Minibinder design against an actinomycete CaMKII association-domain protein

A bulky isoleucine stands among the alanines of a helix near the target's N-terminus. The target is an Actinomycetes protein containing a calcium/calmodulin-dependent protein kinase II (CaMKII) association domain, and the binder was an 81-residue, three-helix miniprotein. All structures and outcomes here were computed, and none came from an assay.

Target: MKTIHRTRAVQAILATAAAGTLLTGVAVAQSATGDPESAHHPRPTDEQEIRDLFEDWNDALATGDPEAVADLYAAHAVLEPTQSNVIRTDRDGIVDYFEHFLAQQPVGEINESYVELLGPDAAVDSGAYTFTLTDPETGTVADVAARYTFVYERDEATGDWMIVNHHSSAMPEG

Starting binder: PDEDVVNRLFEAFLIKLKRMRREGELARMNEEDLLRTFIAKARKMFSHFGGGEVISEEQGKELFERFLDFYLEKEDRGEVN

Co-folded model of the target and the binder:
Amino acid sequence: MKTIHRTRAVQAILATAAAGTLLTGVAVAQSATGDPESAHHPRPTDEQEIRDLFEDWNDALATGDPEAVADLYAAHAVLEPTQSNVIRTDRDGIVDYFEHFLAQQPVGEINESYVELLGPDAAVDSGAYTFTLTDPETGTVADVAARYTFVYERDEATGDWMIVNHHSSAMPEG
Amino acid sequence: PDEDVVNRLFEAFLIKLKRMRREGELARMNEEDLLRTFIAKARKMFSHFGGGEVISEEQGKELFERFLDFYLEKEDRGEVN
Repeated sequence: MKTIHRTRAVQAILATAAAGTLLTGVAVAQSATGDPESAHHPRPTDEQEIRDLFEDWNDALATGDPEAVADLYAAHAVLEPTQSNVIRTDRDGIVDYFEHFLAQQPVGEINESYVELLGPDAAVDSGAYTFTLTDPETGTVADVAARYTFVYERDEATGDWMIVNHHSSAMPEG
Repeated sequence: PDEDVVNRLFEAFLIKLKRMRREGELARMNEEDLLRTFIAKARKMFSHFGGGEVISEEQGKELFERFLDFYLEKEDRGEVN
């Protein structure tokens, strides 16, 4: 019984990948997003590639390592964070912010995302996300919503997308 | 294991699976690869969020079995790809 259950679960996870990219793979999923020509609309950079960059950032938060989070920021990046009045303009400042923020064991979730492609090497992702935070003193868990802007530039040396500006602000109406 | 950390792990791994599937990485994986990926993430999660708890390979396999149940439950509600 457990073996059959396990086999079904693993096969469900891997089945689309095992079928390759035919009608149920990447092309069909992209077409199902309401773009009738997505299969004929290949671009050097698309909106989904930019949205996926948040997942790298959120996975970095999950590591609990402020250096891993800072690694996603360009050397000249500016961070305007929700929980500090101090704007961070270098790596040491960005690491310092996340040393304190990660003490709350944050897990982030995008609520809204609006991507603007500014060119092959620049993009903006704007929206709202919610952090699940744990108070390190009491263990109390709370959701904190904020609005965000991530500005990305592709690093010429590595080809990696880097955060060059990140603004995160509390919701003004609570 | 700390159940709050376990729940965070399950949700984070779902997001990772969606990205891996969309990016074609799952096409290159078997069950053993998926398990290894999960255990690595579980160990990192508990190291940083679970008060430094060390997750054994057997504990990781048990958490993976629980994740598979969690995944199927989500799938029944139409919440996974």

That isoleucine, target Ile13, initially lay against the binder's Leu17, Leu34 and Tyr71, while binder Glu31 formed a salt bridge with target Arg6. Each round applied swaps to the baseline, the best design up to that point.

Round 1. H48N+E75L replaced a helix 2 histidine that grazed target Gly64 and a helix 3 glutamate that grazed target Ala12. The predicted grip neither tightened nor loosened, so the baseline stood. In a shifted pose, Asn48 brushed target Gln105 and Leu75 brushed Ala12. Binder Asp76 gained a salt bridge to target Arg8, but binder Arg19 approached the like-charged target Arg91, possibly offsetting it.

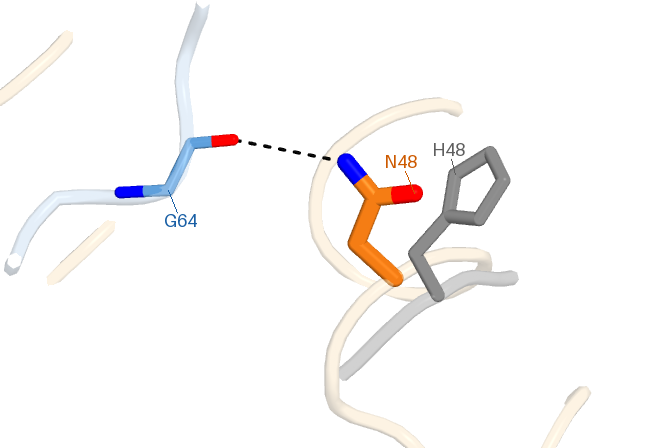
H48N near target Gly64, with the old binder laid onto the new pose; in close-ups the old side chain is gray, the new one orange and target residues blue. Each close-up shows one of several predicted models, with close polar atoms joined by dashes; a bond that most other predictions lack is treated as absent in the text.

Round 2. E75L alone replaced the glutamate at the edge of target Ala12. Carrying it, the binder was predicted to attach about as firmly, and the swap was dropped. The pose moved and the Asp76 salt bridge reappeared, but Leu75 still only skimmed Ala12, probably burying too little surface to matter.

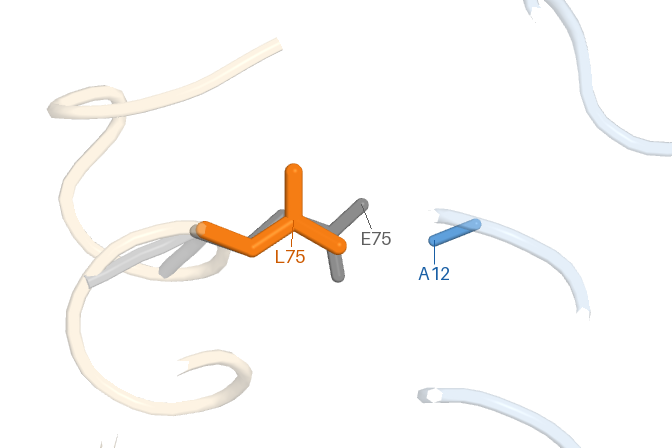
E75L beside target Ala12, with the old binder laid onto the new pose.

Round 3. R36N+K61R changed residues in helices 2 and 3 that had no lasting target contact. Computed binding was on par with the baseline, which stayed. Neither new side chain engaged the target, which may explain the indifference, although the pose shifted and binder Arg21 lost its hydrogen bond to the backbone of target Ile13.

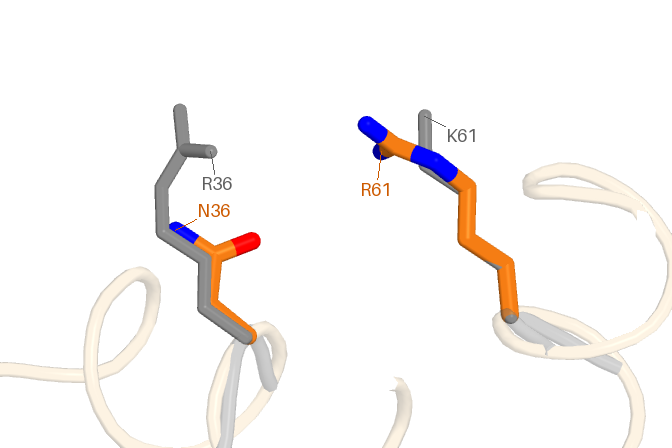
R36N+K61R, with the old binder laid onto the new pose and no target residue near enough to draw.

Round 4. R8L+K44S replaced basic residues in helices 1 and 2, neither in steady contact with the target. The pair was a predicted improvement and became the baseline. The binder resettled, with Leu8 against target Thr63 and binder Ile15 against target Ala60, Ala68 and Asp71, while Ser44 made no stable contact. The added helix 1 packing plausibly supplied the gain, but neither swap could be credited alone.

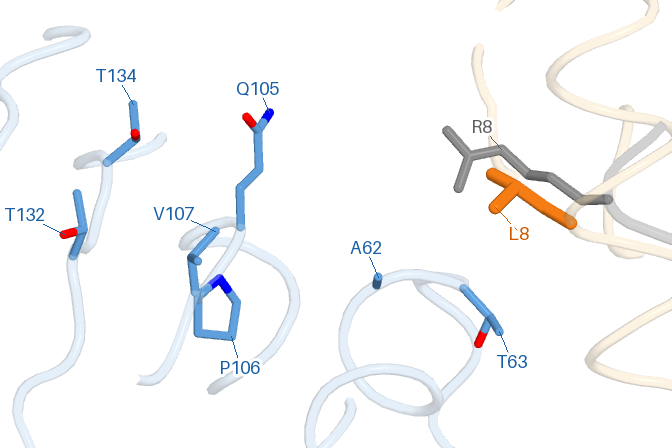
R8L with target Ala62, Thr63 and Gln105 among the residues drawn.

Round 5. R19G+R21F removed two helix 1 arginines. Arg19 had formed a salt bridge with target Asp71 while lying against Arg91, and Arg21 had grazed target Gly20. The modelled grip loosened sharply, and the pair was discarded. No reliable pose emerged. Glycine cannot make that salt bridge and tends to destabilize helices, though the phenylalanine may also have contributed.

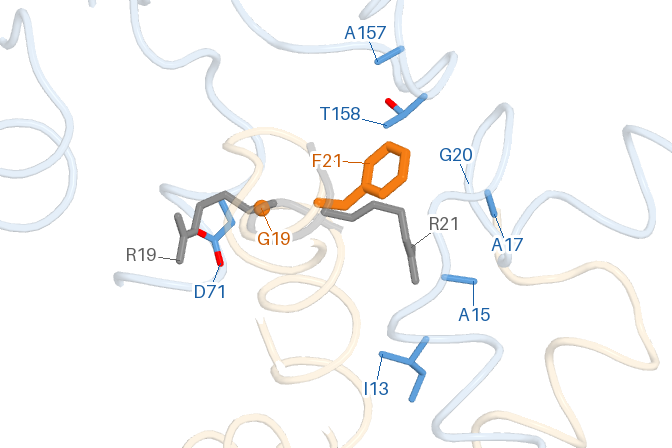
R19G+R21F laid onto the earlier pose, near target Ile13, Gly20 and Asp71.

Round 6. L8E+E23Q changed the leucine resting on target Thr63 and a helix 1 glutamate with no steady partner. This variant was predicted to attach far less firmly and was set aside. It could not be placed with confidence. A negative charge at position 8 may suit the acidic surroundings of Thr63 poorly, but it was not tested alone.

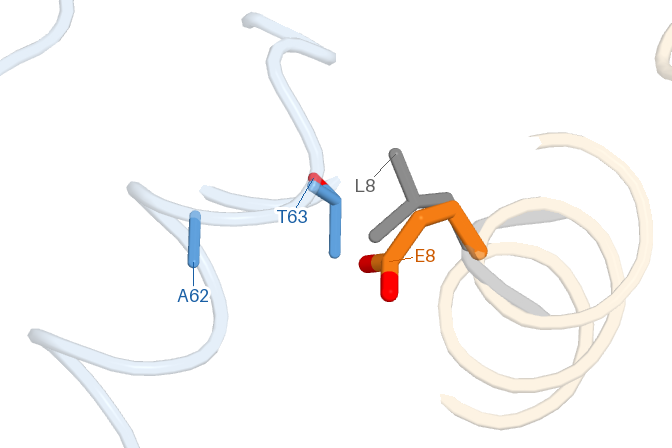
L8E laid onto the earlier pose, beside target Ala62 and Thr63.

Round 7. I15F+L34W enlarged two binder residues: Ile15, which lay on target Ala60, Ala68 and Asp71, and Leu34, which lay on target Ile13. Predicted binding fell far below that of the baseline, which was retained. With no trustworthy pose to inspect, a reasonable guess was that one or both aromatic rings overfilled a close fit.

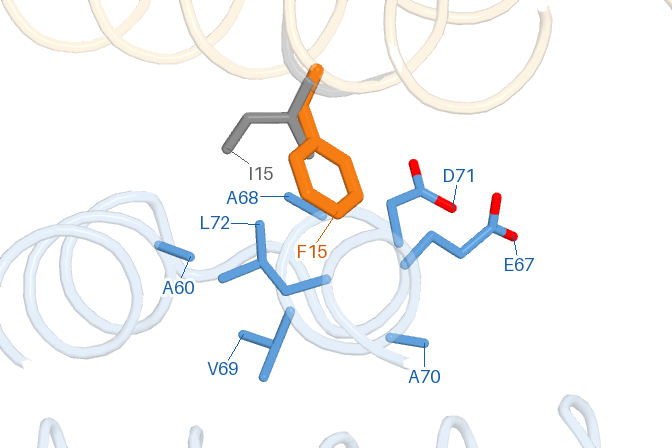
I15F laid onto the earlier pose, near target Ala60, Ala68 and Asp71.

Round 8. K41R+G78T altered the helix 2 lysine salt-bridged to target Asp65 and a glycine in the binder's tail with no regular contact. The pair was a large predicted setback and was not kept. The pose became uncertain, for reasons the contacts did not explain. Arginine preserves the charge, so its shape or the lost flexibility of glycine may have mattered.

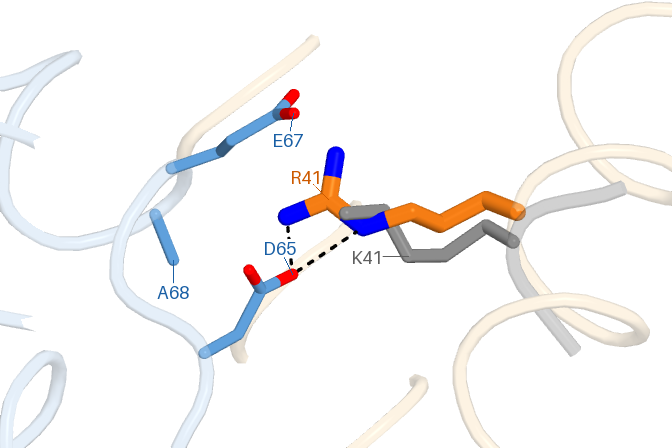
K41R with target Asp65, Glu67 and Ala68.

Round 9. E23T+F49T replaced the unengaged Glu23 and a helix 2 phenylalanine that rested on target Gly64. The computed grip was about unchanged, leaving the baseline in place. The binder shifted, bringing Thr23 onto target Glu49 and Thr49 just within reach of target Asp71 and Arg91. Binder Leu8 left target Thr63 for Glu67 and Ala68, apparently trading one set of contacts for a comparable one.

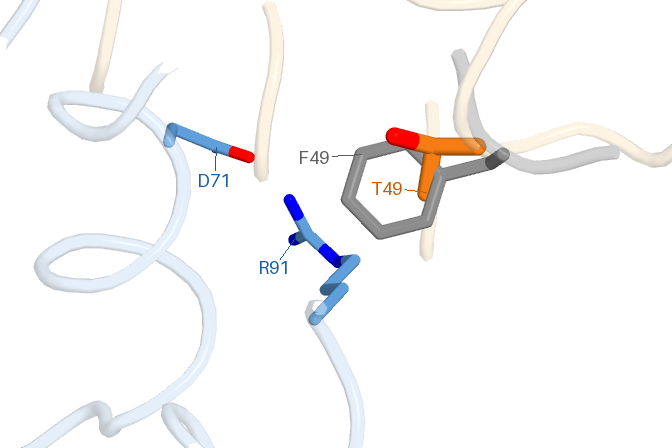
F49T near target Asp71 and Arg91, with the old binder laid onto the new pose.

Round 10. E75L returned, on a baseline where Glu75 had no steady contact. Carrying it, the binder was expected to attach more firmly, and the swap was adopted. Leu75 lightly touched target Arg8 and Ala12, and binder Leu72 gained packing against that arginine. The contrast with round 2 suggested that a nonpolar side chain here helped only in the setting created by round 4.

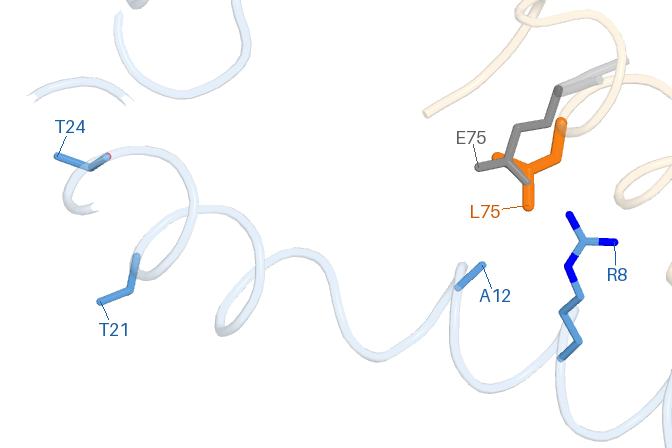
E75L with target Arg8, Ala12, Thr21 and Thr24.

Round 11. E11L+L72A changed a helix 1 glutamate that skimmed target Thr63 and a helix 3 leucine lying on target His5, Arg8 and Ala9. Modelled binding was stronger, making this the baseline. Leu11 packed against target Asp59 and Thr63, while Ala72 kept only His5. Binder Tyr71 reached target Ala9, Leu75 settled on Ala12, and binder Arg22 met target Asp160. Removing a charge beside Asp59 could have helped, as could letting helix 3 sit closer.

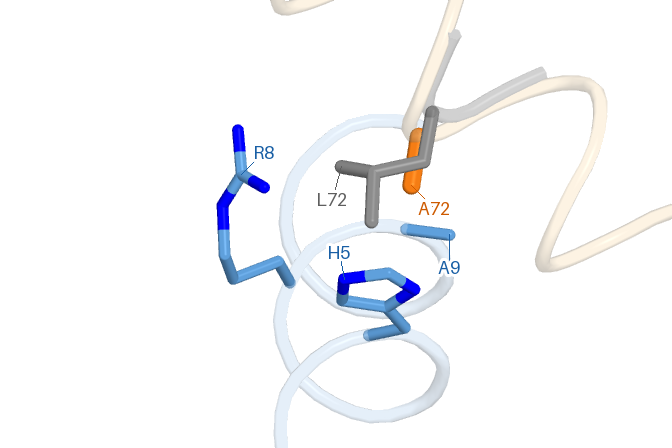
L72A with target His5, Arg8 and Ala9.

Round 12. L8R+L11E restored the original residues in place of two leucines, both touching target Thr63 and Leu11 also touching Asp59. The pair was a major predicted setback and was rejected. Binder Arg8 packed on Thr63 and hydrogen-bonded to the backbone of target Ala62, but Glu11 made only glancing contact. Binder Ile15 and Arg22 both lost contact with target Asp71. Repulsion between Glu11 and Asp59 was a plausible cause.

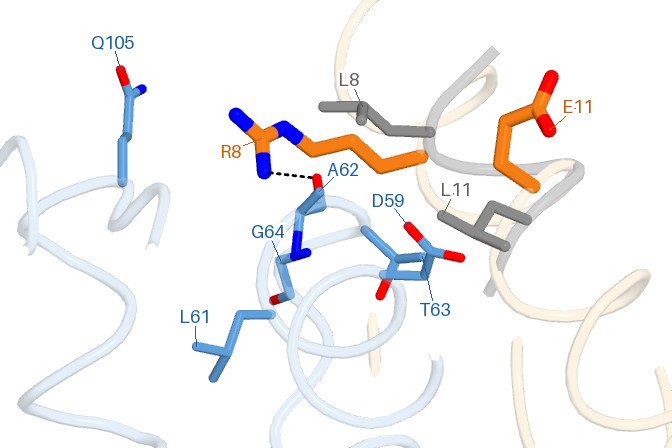
L8R+L11E with target Asp59, Ala62 and Thr63 among the residues drawn.

Round 13. L34D+F64W replaced the leucine on target Ile13 and a helix 3 phenylalanine that brushed target Arg6. The predicted grip loosened greatly, and the baseline held. No dependable pose was found. Aspartate is a poor partner for isoleucine, and with round 7 this hinted that position 34 needed a medium-sized nonpolar residue, though both tests included a second swap.

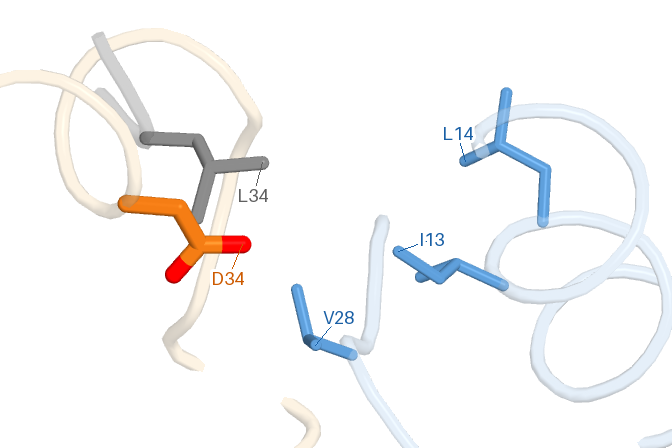
L34D with target Ile13, Leu14 and Val28.

Round 14. L8R alone replaced the leucine on target Thr63. With it, the binder was predicted to attach more firmly, and it became the baseline. Arginine kept the Thr63 packing, and its charge may have suited the acidic neighborhood. This pointed to L11E as the liability in round 12, and raised doubt that Leu8 itself had driven the gain in round 4.

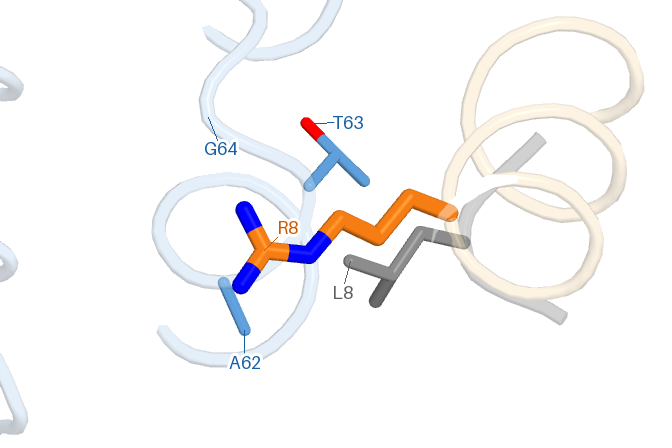
L8R with target Ala62, Thr63 and Gly64.

Round 15. L68M changed a helix 3 leucine nestled against target Arg6, Ala9 and Val10. Computed binding matched the baseline, so leucine stayed. Methionine kept those partners and added Ile13, while binder Arg21 lost its backbone hydrogen bond and binder Leu26 left target Leu14. The gains and losses seemed to cancel.

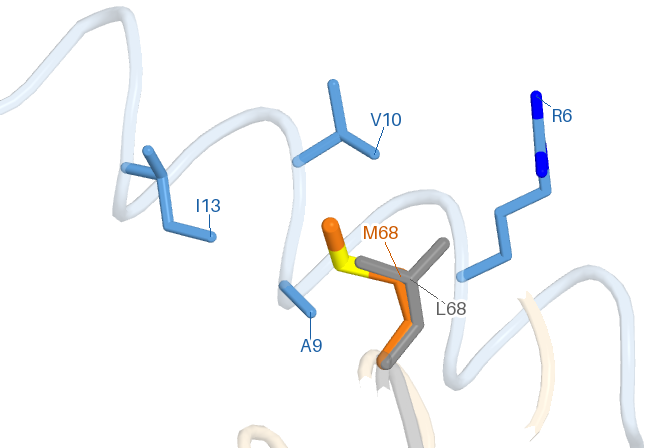
L68M with target Arg6, Ala9, Val10 and Ile13.

Round 16. L26E replaced a leucine in the loop after helix 1 that covered target Ile13 and Leu14. It was a large predicted setback and was discarded. Glu26 lay against target Leu14 and Thr16 but no longer reached Ile13. Putting a carboxylate on this nonpolar surface probably cost both packing and hydration.

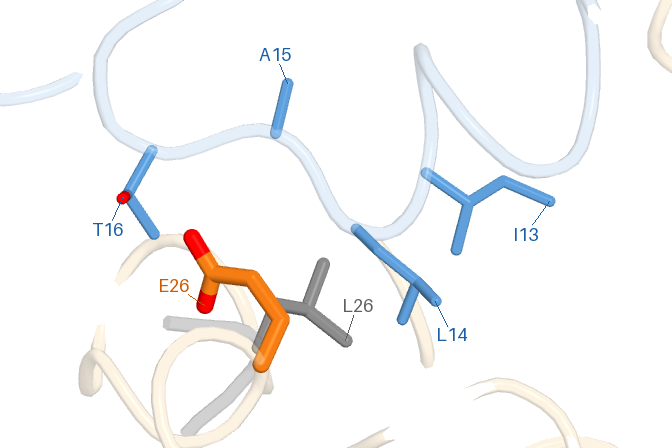
L26E with target Ile13, Leu14, Ala15 and Thr16.

Round 17. R28V changed an arginine in the same loop that had no steady target contact. The modelled grip was essentially the same, and the swap was not kept. Valine also stayed clear of the target, which likely explained the result. Elsewhere, binder Met45 gained contact with target Asp65 and binder Leu26 lost Leu14.

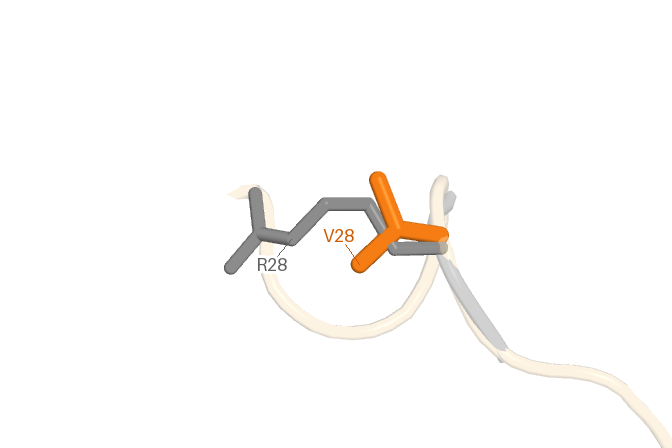
R28V, with no target residue close enough to draw.

The best design came from round 14. It carried E11L+K44S+L72A+E75L, with position 8 back to arginine, and was predicted to bind far better than the start through a confidently modelled interface.

Final binder: PDEDVVNRLFLAFLIKLKRMRREGELARMNEEDLLRTFIAKARSMFSHFGGGEVISEEQGKELFERFLDFYAEKLDRGEVN

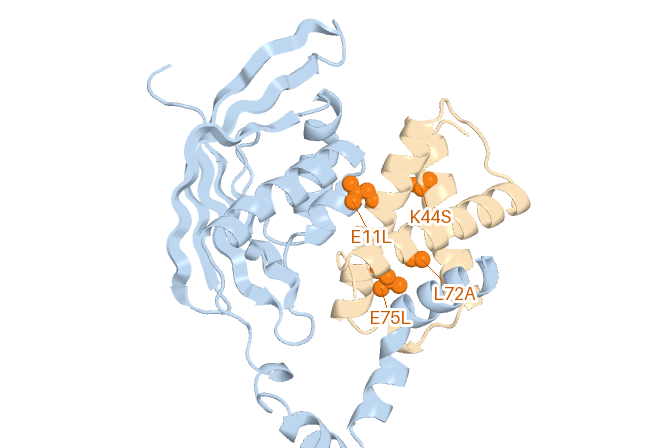
The final complex, with the target pale blue, the binder pale orange and side chains that differ from the start as orange spheres.

The predictions favored nonpolar cover for the target's N-terminal helix, from Ala9 to Leu14. Binder Leu17, Leu26, Leu34 and Tyr71 surrounded Ile13, position 68 accepted leucine or methionine, and Leu75 covered Ala12. On the second patch, around target Asp59 to Asp71, they favored leucine at binder position 11, isoleucine at 15 and, with Leu11 present, arginine at 8.

Complementary charges bordered these patches in the final model. Binder Glu31 and Glu65 paired with target Arg6, and binder Asp76 with target Arg8. Binder Arg19, Arg22 and Lys41 paired with target Asp71, Asp160 and Asp65, respectively.

The predictions argued most clearly against acidic residues at binder positions 26 and 11. Paired swaps also cautioned against acids at 8 and 34, aromatic bulk at 15 and 34, and disturbing Arg19, Arg21 or Lys41, though in each case the accompanying swap may have been responsible.